Redesigning an antibody against an Ancylostoma Core-2/I-Branching enzyme

The surface this antibody Fv covers on the Ancylostoma Core-2/I-Branching enzyme consists of a short helical stretch, the proline-rich loop after it and a few neighboring loops. Every structure and binding effect here comes from computation, not experiment.

Target sequence: MCSTFAGYMRVGRESLARAPAKEVQQTEYVQKITKNRTKLISRDIDMSCEGLRSRILPPKELKPLKPFSVAYARIVYEGYEFIEDELRSGYHPQNFFCYSVDSKANDEFNRRIEALQKCFPNVLITKARFDINRFGLFMNHAYYECFKLLADKPGWGYLILMQVRLALQ

Starting antibody: VH: EVQLQQSGPELVKPGASVKMSCKASGYTFTDYEMHWVKQKPGQGLEWIGYIDLDDGDTKYNEKFKGKATLTSDKSSSTAYMELSSLASEDSAVYYCARQTSRGNFDYWGQGTLVTVSA VL: NIMMTQSPSSLAVSAGEKVTMSCKSSQSVYDPDYRQNFLAWYQQKPGQSPKLLIYWASFQASGVPDRFTGSGSGTDFTLTISSVQAEDLAVYYCHQSADGPTFGGGTKLEIK

Backbone model:
């Protein structure tokens, strides 16, 4: 019944293959601080619920969303820290945030993204995994897994299909 | 580190007013609400009210309307409470405390003792 | 106003014993957006400010020893200290923030 399609952009074959390179490219943009960049890019983040809630929850209570809230679906496979920052900046307890994890995701990414579901009842992680190729094969299946998880959740009036954020070289 | 540093003890006469301060450090002052809590000697905790440190909005426990006035100064990261028309029942320790979106008070000032002496 | 009732008002136990204290609210303290009970427990040692122990009824604040656990839902809540230590001498307050913050009257814990 939800027909809102907020933004699917064609996922370029090189975008998926080079998303880590785009983040390195952003880091190269600050190339004169490569040693400091290495020190600033910490891989040891606290994934406990206390750590996650401290980073993601707003400092103070937000105004209620009326007349309805929004559900989000995003296909993800890497770049956990970007995903967490996006969640933090747009967080509202009335919204729902569904992550459909691509089969290309490694074990560490899966562990981190699934920890969100344990700590935030409005964050949902799909169980089915699809290998989204450069032509978007299985993309609709991946979004549909989020819709299945969201269908019985109350209060949202729109489902927004978020674009894959691709770091381009 | 997060700290809430309150002003020193006050000895005042009945009918006077007192203004105490709570200076915050170690975090972004305007991101949070500041709450104030009263504790009479040997007694429990009683909520006074809060101030939203971004927009200055206040809310008071009905019992303290007209008694307490909450203000803040963003440039010094300091919250203030003024108590007016002091009487013996106003003798207490007054705490400032930061509230989080989880509803809890995660950091408290050390308290300001107010003694109203006839 | 949500009234908070704590019991017992005081108790004394020997070190190493288990302690349970109760907090009851006059109405639900559940927040449907966060899907949590907005119920906290504080420890106030003599001459000190209150210190947060438990938030959302059952989650330990950072740095709180494992022996402190919270439980309950709806209107009935419990703080348990599994093996009391001498430094646990304090008054314990429950606190709701679902609708205008209010505190319980406190439970004073003494160590025999």
């Amino acid at each position: 019944m939800c027909s809102t399609f907020a933004g699917y952009m064609r996922v370029g074959r090189e975008s998926l293959a080079r998303a880590p390179a785009k983040e390195v490219q952003q880091t190269e943009y600050v190339q004169k601080i490569t040693k400091n960049r290495t020190k600033l890019i910490s891989r040891d983040i606290d994934m406990s619920c206390e750590g996650l809630r401290s980073r993601i929850l707003p400092p103070k209570e937000l105004k209620p969303l009326k007349p309805f809230s929004v559900a989000y679906a995003r296909i993800v496979y890497e770049g956990y820290e970007f995903i967490e920052d996006e969640l933090r900046s747009g967080y509202h307890p009335q919204n729902f945030f569904c992550y459909s994890v691509d089969s290309k995701a490694n074990d560490e990414f899966n562990r981190r993204i699934e920890a969100l579901q344990k700590c935030f009842p409005n964050v949902l992680i799909t169980k089915a995994r699809f290998d989204i190729n450069r032509f978007g094969l299985f993309m609709n299946h991946a979004y549909y897994e989020c819709f299945k998880l969201l269908a019985d959740k109350p209060g949202w009036g729109y489902l927004i299909l978020m674009q894959v954020r691709l770091a381009l070289q | 580190e997060v700290q809430l540093q309150q002003s020193g003890p006050e000895l005042v006469k009945p009918g006077a007013s007192v203004k105490m301060s709570c200076k915050a450090s170690g975090y972004t002052f305007t991101d949070y609400e500041m709450h104030w809590v009263k504790q009479k000697p040997g007694q429990g905790l009683e909520w006074i009210g809060y101030i939203d440190l971004d927009d200055g909005d206040t809310k008071y426990n009905e019992k303290f309307k007209g008694k307490a006035t909450l203000t803040s100064d963003k440039s010094s990261s300091t919250a203030y409470m003024e108590l007016s028309s002091l009487a013996s029942e106003d003798s207490a320790v007054y705490y400032c405390a930061r509230q989080t979106s989880r509803g809890n008070f995660d950091y408290w000032g050390q308290g300001t003792l107010v003694t109203v002496s006839a | 106003n949500i009234m908070m009732t704590q019991s017992p008002s005081s108790l004394a136990v020997s070190a190493g014993e288990k302690v349970t204290m109760s907090c009851k609210s006059s109405q639900s303290v559940y927040d449907p957006d966060y899907r949590q009970n907005f119920l906290a427990w504080y420890q106030q040692k003599p001459g000190q400010s209150p210190k947060l122990l438990i938030y959302w009824a059952s989650f330990q604040a950072s740095g709180v020893p494992d022996r402190f656990t919270g439980s309950g839902s709806g209107t009935d809540f419990t703080l348990t200290i599994s093996s009391v230590q001498a430094e646990d001498l304090a008054v314990y307050y429950c606190h709701q923030s679902a609708d205008g913050p209010t505190f319980g009257g406190g439970t004073k814990l003494e160590i025999k």

Numbering is sequential along each chain, not a standard antibody scheme. Antibody residues are labeled heavy-chain or light-chain, and their contacts are always target residues. Each round modifies the parent sequence, meaning the best design so far.

Round 1 changes heavy-chain aspartate 31 to asparagine and light-chain tyrosine 34 to tryptophan. The originals rest on target Pro59 and Pro93, respectively. The pair is predicted to fall far short of the parent sequence. No reliable pose emerges, so neither change can be singled out.

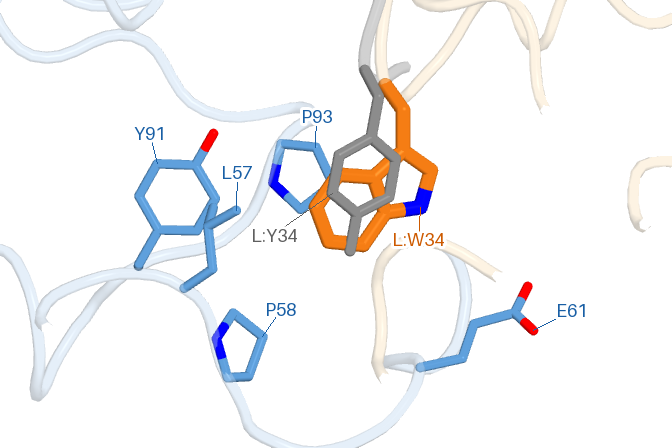
Light-chain tyrosine 34 to tryptophan near target Glu61 and Pro93, with the old side chain gray, the new one orange and the target blue. Dashes in these pictures mark polar contacts in a single prediction; the text counts only contacts that most of the models share.

Round 2 changes heavy-chain glutamine 99 to arginine and light-chain aspartate 33 to leucine. The glutamine grazes Pro59, and the aspartate lies against Pro93 and Gln94. This variant is an equivalent binder in the model, so the parent sequence stays. The arginine forms a salt bridge with Glu61 and the leucine adds His92, but these contacts bring no evident gain.

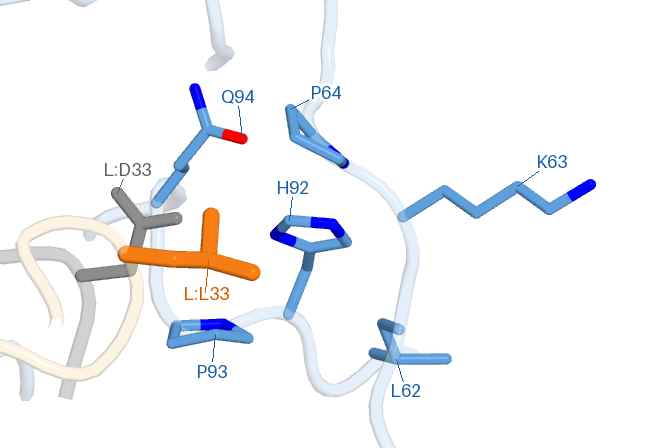
Light-chain aspartate 33 to leucine beside target His92, Pro93 and Gln94.

Round 3 changes heavy-chain aspartate 52 to asparagine and light-chain tyrosine 34 to phenylalanine, at a salt bridge to Lys60 and a contact with Pro93. The antibody is expected to hold on far more loosely, and its placement becomes uncertain. Losing either the charge or the hydroxyl could be responsible.

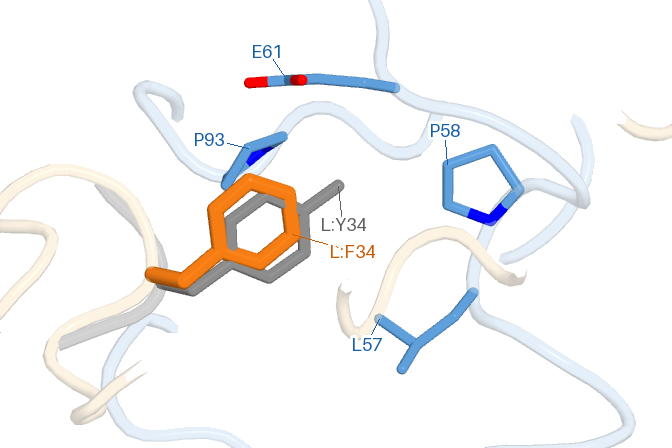
Light-chain tyrosine 34 to phenylalanine, overlaid on the parent pose near target Glu61 and Pro93.

Round 4 makes two light-chain changes, aspartate 33 to valine and phenylalanine 38 to tyrosine. The aspartate touches Pro93 and Gln94, while the phenylalanine has no steady partner. The pair is predicted to outperform the parent sequence and replaces it. Valine sits against Pro64 and Gln94, the new tyrosine hydrogen-bonds to Glu61, and light-chain Tyr34 gains a bond to the Leu62 backbone. Better anchoring of this loop plausibly helps, though either change could be responsible.

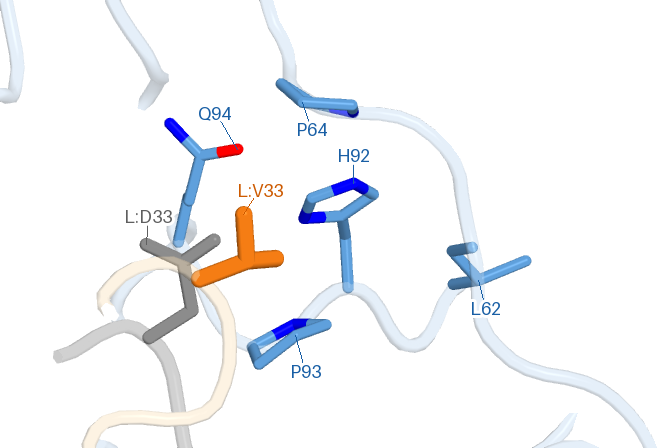
Light-chain aspartate 33 to valine near target Pro64 and Gln94.

Round 5 changes heavy-chain aspartate 52 to serine and light-chain tyrosine 38 to isoleucine. The originals bond to Lys60 and Glu61, respectively. The variant is a much weaker predicted binder, with no dependable pose. Serine lacks the charge and isoleucine the hydroxyl, so two adjacent anchors probably go at once.

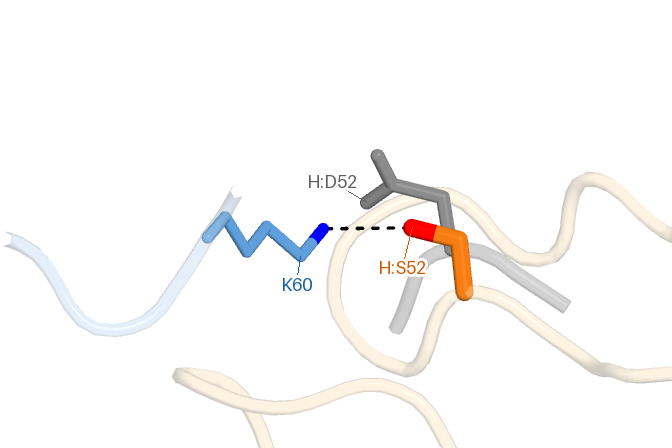
Heavy-chain aspartate 52 to serine beside target Lys60.

Round 6 changes heavy-chain glutamate 33 to tyrosine and light-chain phenylalanine 59 to glutamine. The glutamate only brushes Lys60, and the phenylalanine leans on Arg53. The modelled grip is tighter, and both changes carry forward. Tyrosine now lies against Lys60, and glutamine hydrogen-bonds to Arg53. Both make sense, since a ring can cover lysine's long carbon chain and an amide can accept a bond from arginine.

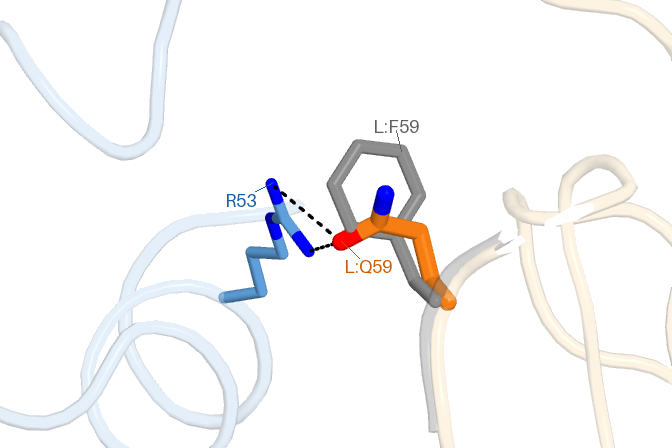
Light-chain phenylalanine 59 to glutamine beside target Arg53.

Round 7 changes light-chain valine 33 to leucine and light-chain glutamine 60 to histidine. Valine contacts Pro64 and Gln94, while glutamine skims Glu50. The computed result falls well below the parent sequence. Leucine trades Pro64 for Pro93, and histidine remains marginal. Leucine appeared without a net penalty in round 2, so these contacts do not readily explain the drop.

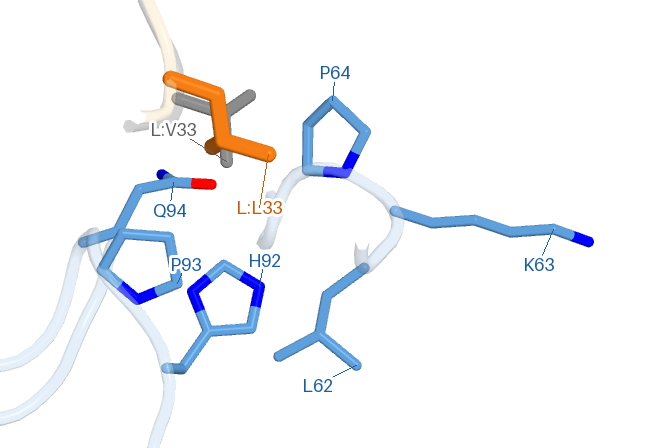
Light-chain valine 33 to leucine near target Pro64, Pro93 and Gln94.

Round 8 changes heavy-chain arginine 102 to isoleucine and light-chain tyrosine 55 to proline. The arginine pairs with Glu50 and touches Leu57, and the framework tyrosine hydrogen-bonds to Glu50 and Arg53. This is a far weaker binder by prediction, lacking a credible pose. Neither replacement can make those polar bonds, and proline may also distort the framework.

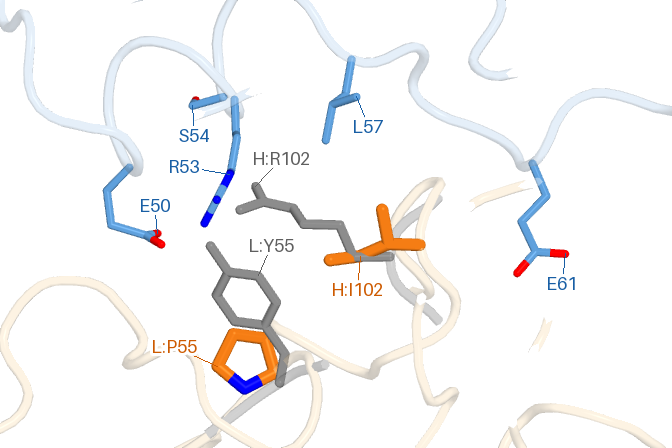
Heavy-chain arginine 102 to isoleucine and light-chain tyrosine 55 to proline, overlaid on the parent pose by target Glu50 and Arg53.

Round 9 changes heavy-chain arginine 102 to leucine and light-chain arginine 35 to lysine. The first pairs with Glu50, and the second bonds to the Pro93 backbone. The expected hold is much looser, and the model finds no convincing placement. Losing the salt bridge is a likely cause, although lysine may also be too short to replace its arginine.

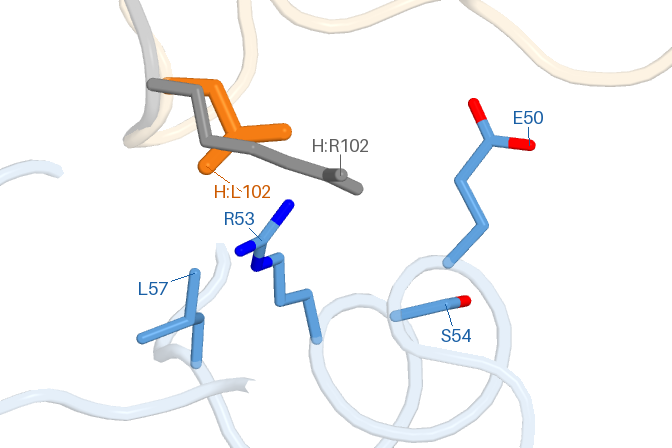
Heavy-chain arginine 102 to leucine near target Glu50 and Leu57.

Round 10 makes two heavy-chain changes, tyrosine 32 to phenylalanine and arginine 102 to tyrosine. The originals contact Pro59 and the Glu50/Leu57 pair, respectively. The set is predicted to underperform the parent sequence badly. Phenylalanine keeps Pro59, while the new tyrosine touches Arg53 and Leu57 and bonds to the Ser54 backbone. The Glu50 salt bridge is gone, suggesting that these contacts cannot substitute for charge.

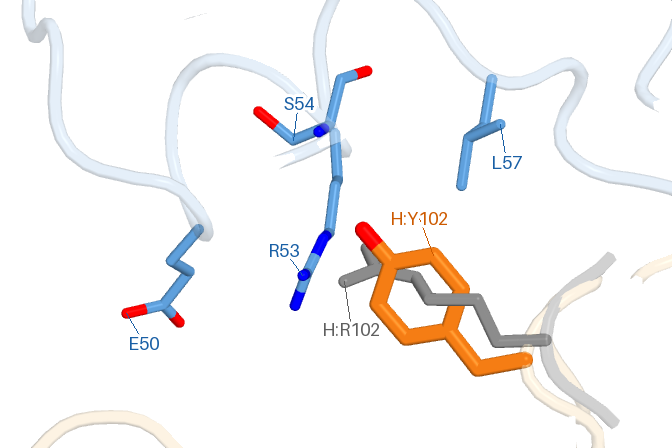
Heavy-chain arginine 102 to tyrosine among target Glu50, Arg53, Ser54 and Leu57.

Round 11 changes heavy-chain glycine 103 to aspartate and light-chain alanine 61 to glycine. They make only glancing contact with target Glu61 and Glu50, respectively. The variant is a much poorer modelled binder, with no trustworthy pose. Aspartate may repel Glu61 or strain a loop shape that needs glycine.

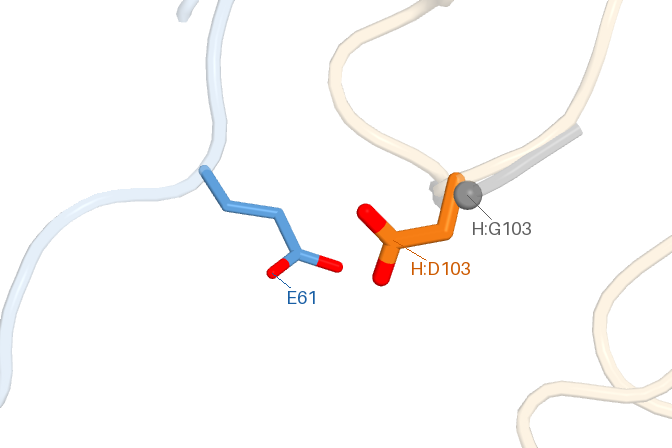
Heavy-chain glycine 103 to aspartate, overlaid on the parent pose near target Glu61.

Round 12 changes light-chain aspartate 31 to asparagine and light-chain glutamine 59 to aspartate. The old aspartate sits near the similarly charged Glu61, and the glutamine bonds to Arg53. The antibody is predicted to hold on more tightly, making this the new parent sequence. Asparagine hydrogen-bonds to Glu61, and the new aspartate forms a salt bridge with Arg53. Removing a repulsion and adding an attraction probably outweighs some lost packing around Glu61, though the two are not tested separately.

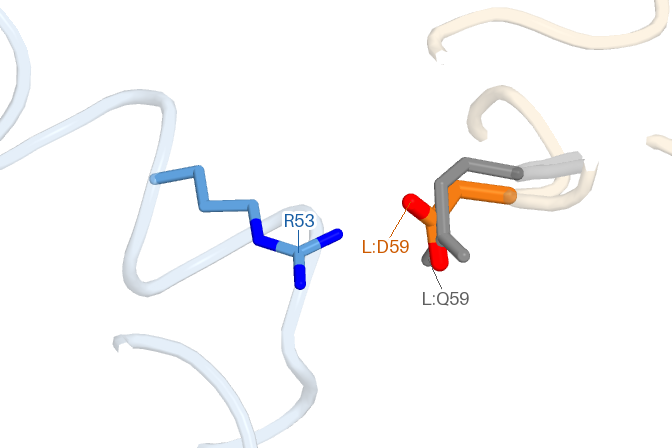
Light-chain glutamine 59 to aspartate beside target Arg53.

Round 13 changes heavy-chain leucine 53 to proline and light-chain proline 101 to leucine. Neither original touches the target consistently. The pair roughly matches the parent sequence in the calculation and is not kept. The replacements also stay clear of the target, which likely explains the indifference.

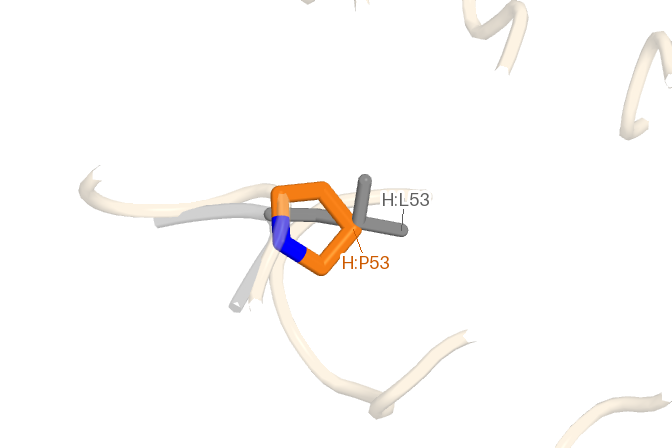
Heavy-chain leucine 53 to proline, with no target residue near enough to draw.

Round 14 changes light-chain arginine 35 to tyrosine and light-chain tyrosine 55 to isoleucine. The originals bond to the Pro93 backbone and to Glu50 and Arg53, respectively. The variant is a far weaker predicted binder. The new tyrosine rests on Pro121, while isoleucine has no steady contact, so lost hydrogen bonds at both sites are the probable cost.

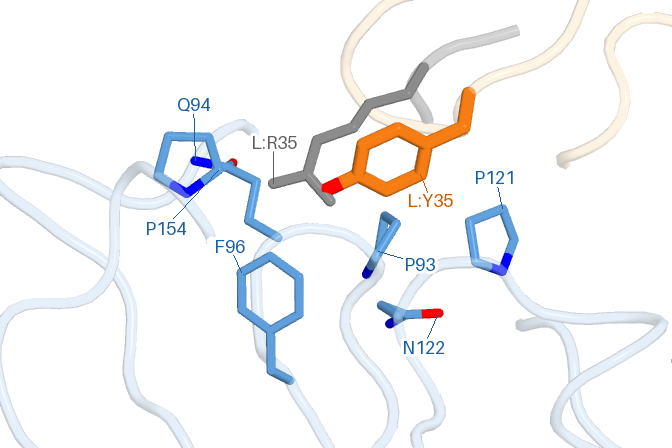
Light-chain arginine 35 to tyrosine near target Pro93 and Pro121.

Round 15 changes light-chain tyrosine 55 to phenylalanine and light-chain serine 62 to leucine. The tyrosine bonds to Glu50 and Arg53, and the serine just reaches Glu50. The computed hold is looser than that of the parent sequence. Leucine packs against Glu50, but phenylalanine only grazes Arg53, and light-chain Trp56 loses Arg53 and Leu57. The missing hydroxyl seems the likeliest cause.

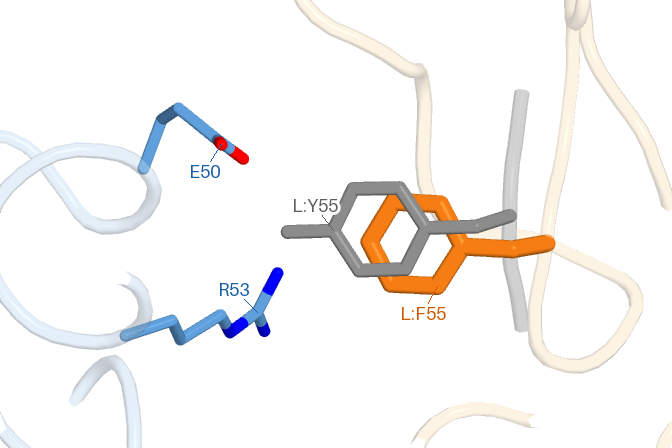
Light-chain tyrosine 55 to phenylalanine beside target Glu50 and Arg53.

The best design overall comes from round 12, with a confidently modelled interface and far better predicted binding than the start. It carries heavy-chain Tyr33 and light-chain Asn31, Val33, Tyr38 and Asp59.

Final antibody: VH: EVQLQQSGPELVKPGASVKMSCKASGYTFTDYYMHWVKQKPGQGLEWIGYIDLDDGDTKYNEKFKGKATLTSDKSSSTAYMELSSLASEDSAVYYCARQTSRGNFDYWGQGTLVTVSA VL: NIMMTQSPSSLAVSAGEKVTMSCKSSQSVYNPVYRQNYLAWYQQKPGQSPKLLIYWASDQASGVPDRFTGSGSGTDFTLTISSVQAEDLAVYYCHQSADGPTFGGGTKLEIK

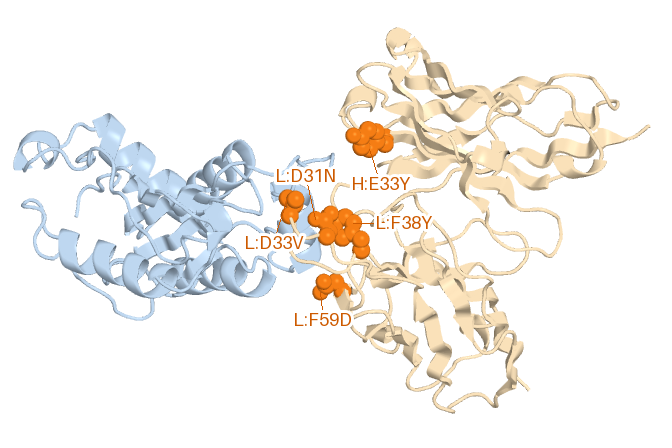
The final complex, with the target pale blue, the antibody pale orange and side chains that differ from the start as orange spheres.

Since the changes all come in pairs, preferences at single positions are inferences. On the target helix, the predictions favor a positive heavy-chain Arg102 facing Glu50, a negative light-chain Asp59 facing Arg53, and the hydroxyl of light-chain Tyr55 bonding to both. Along the loop, they favor an acid at heavy-chain 52 and a ring at heavy-chain 33 around Lys60, plus a neutral hydrogen-bond donor at light-chain 31 for Glu61. Light-chain Val33, Tyr34 and Arg35 supply compact packing and backbone bonds around Leu62, Pro64 and Pro93, while heavy-chain Ser101, never varied, bonds to the Pro58 and Pro59 backbone. The predictions argue against placing acids near Glu61, removing the tyrosine hydroxyls at light-chain 34 and 55, and trading salt bridges for hydrophobic bulk.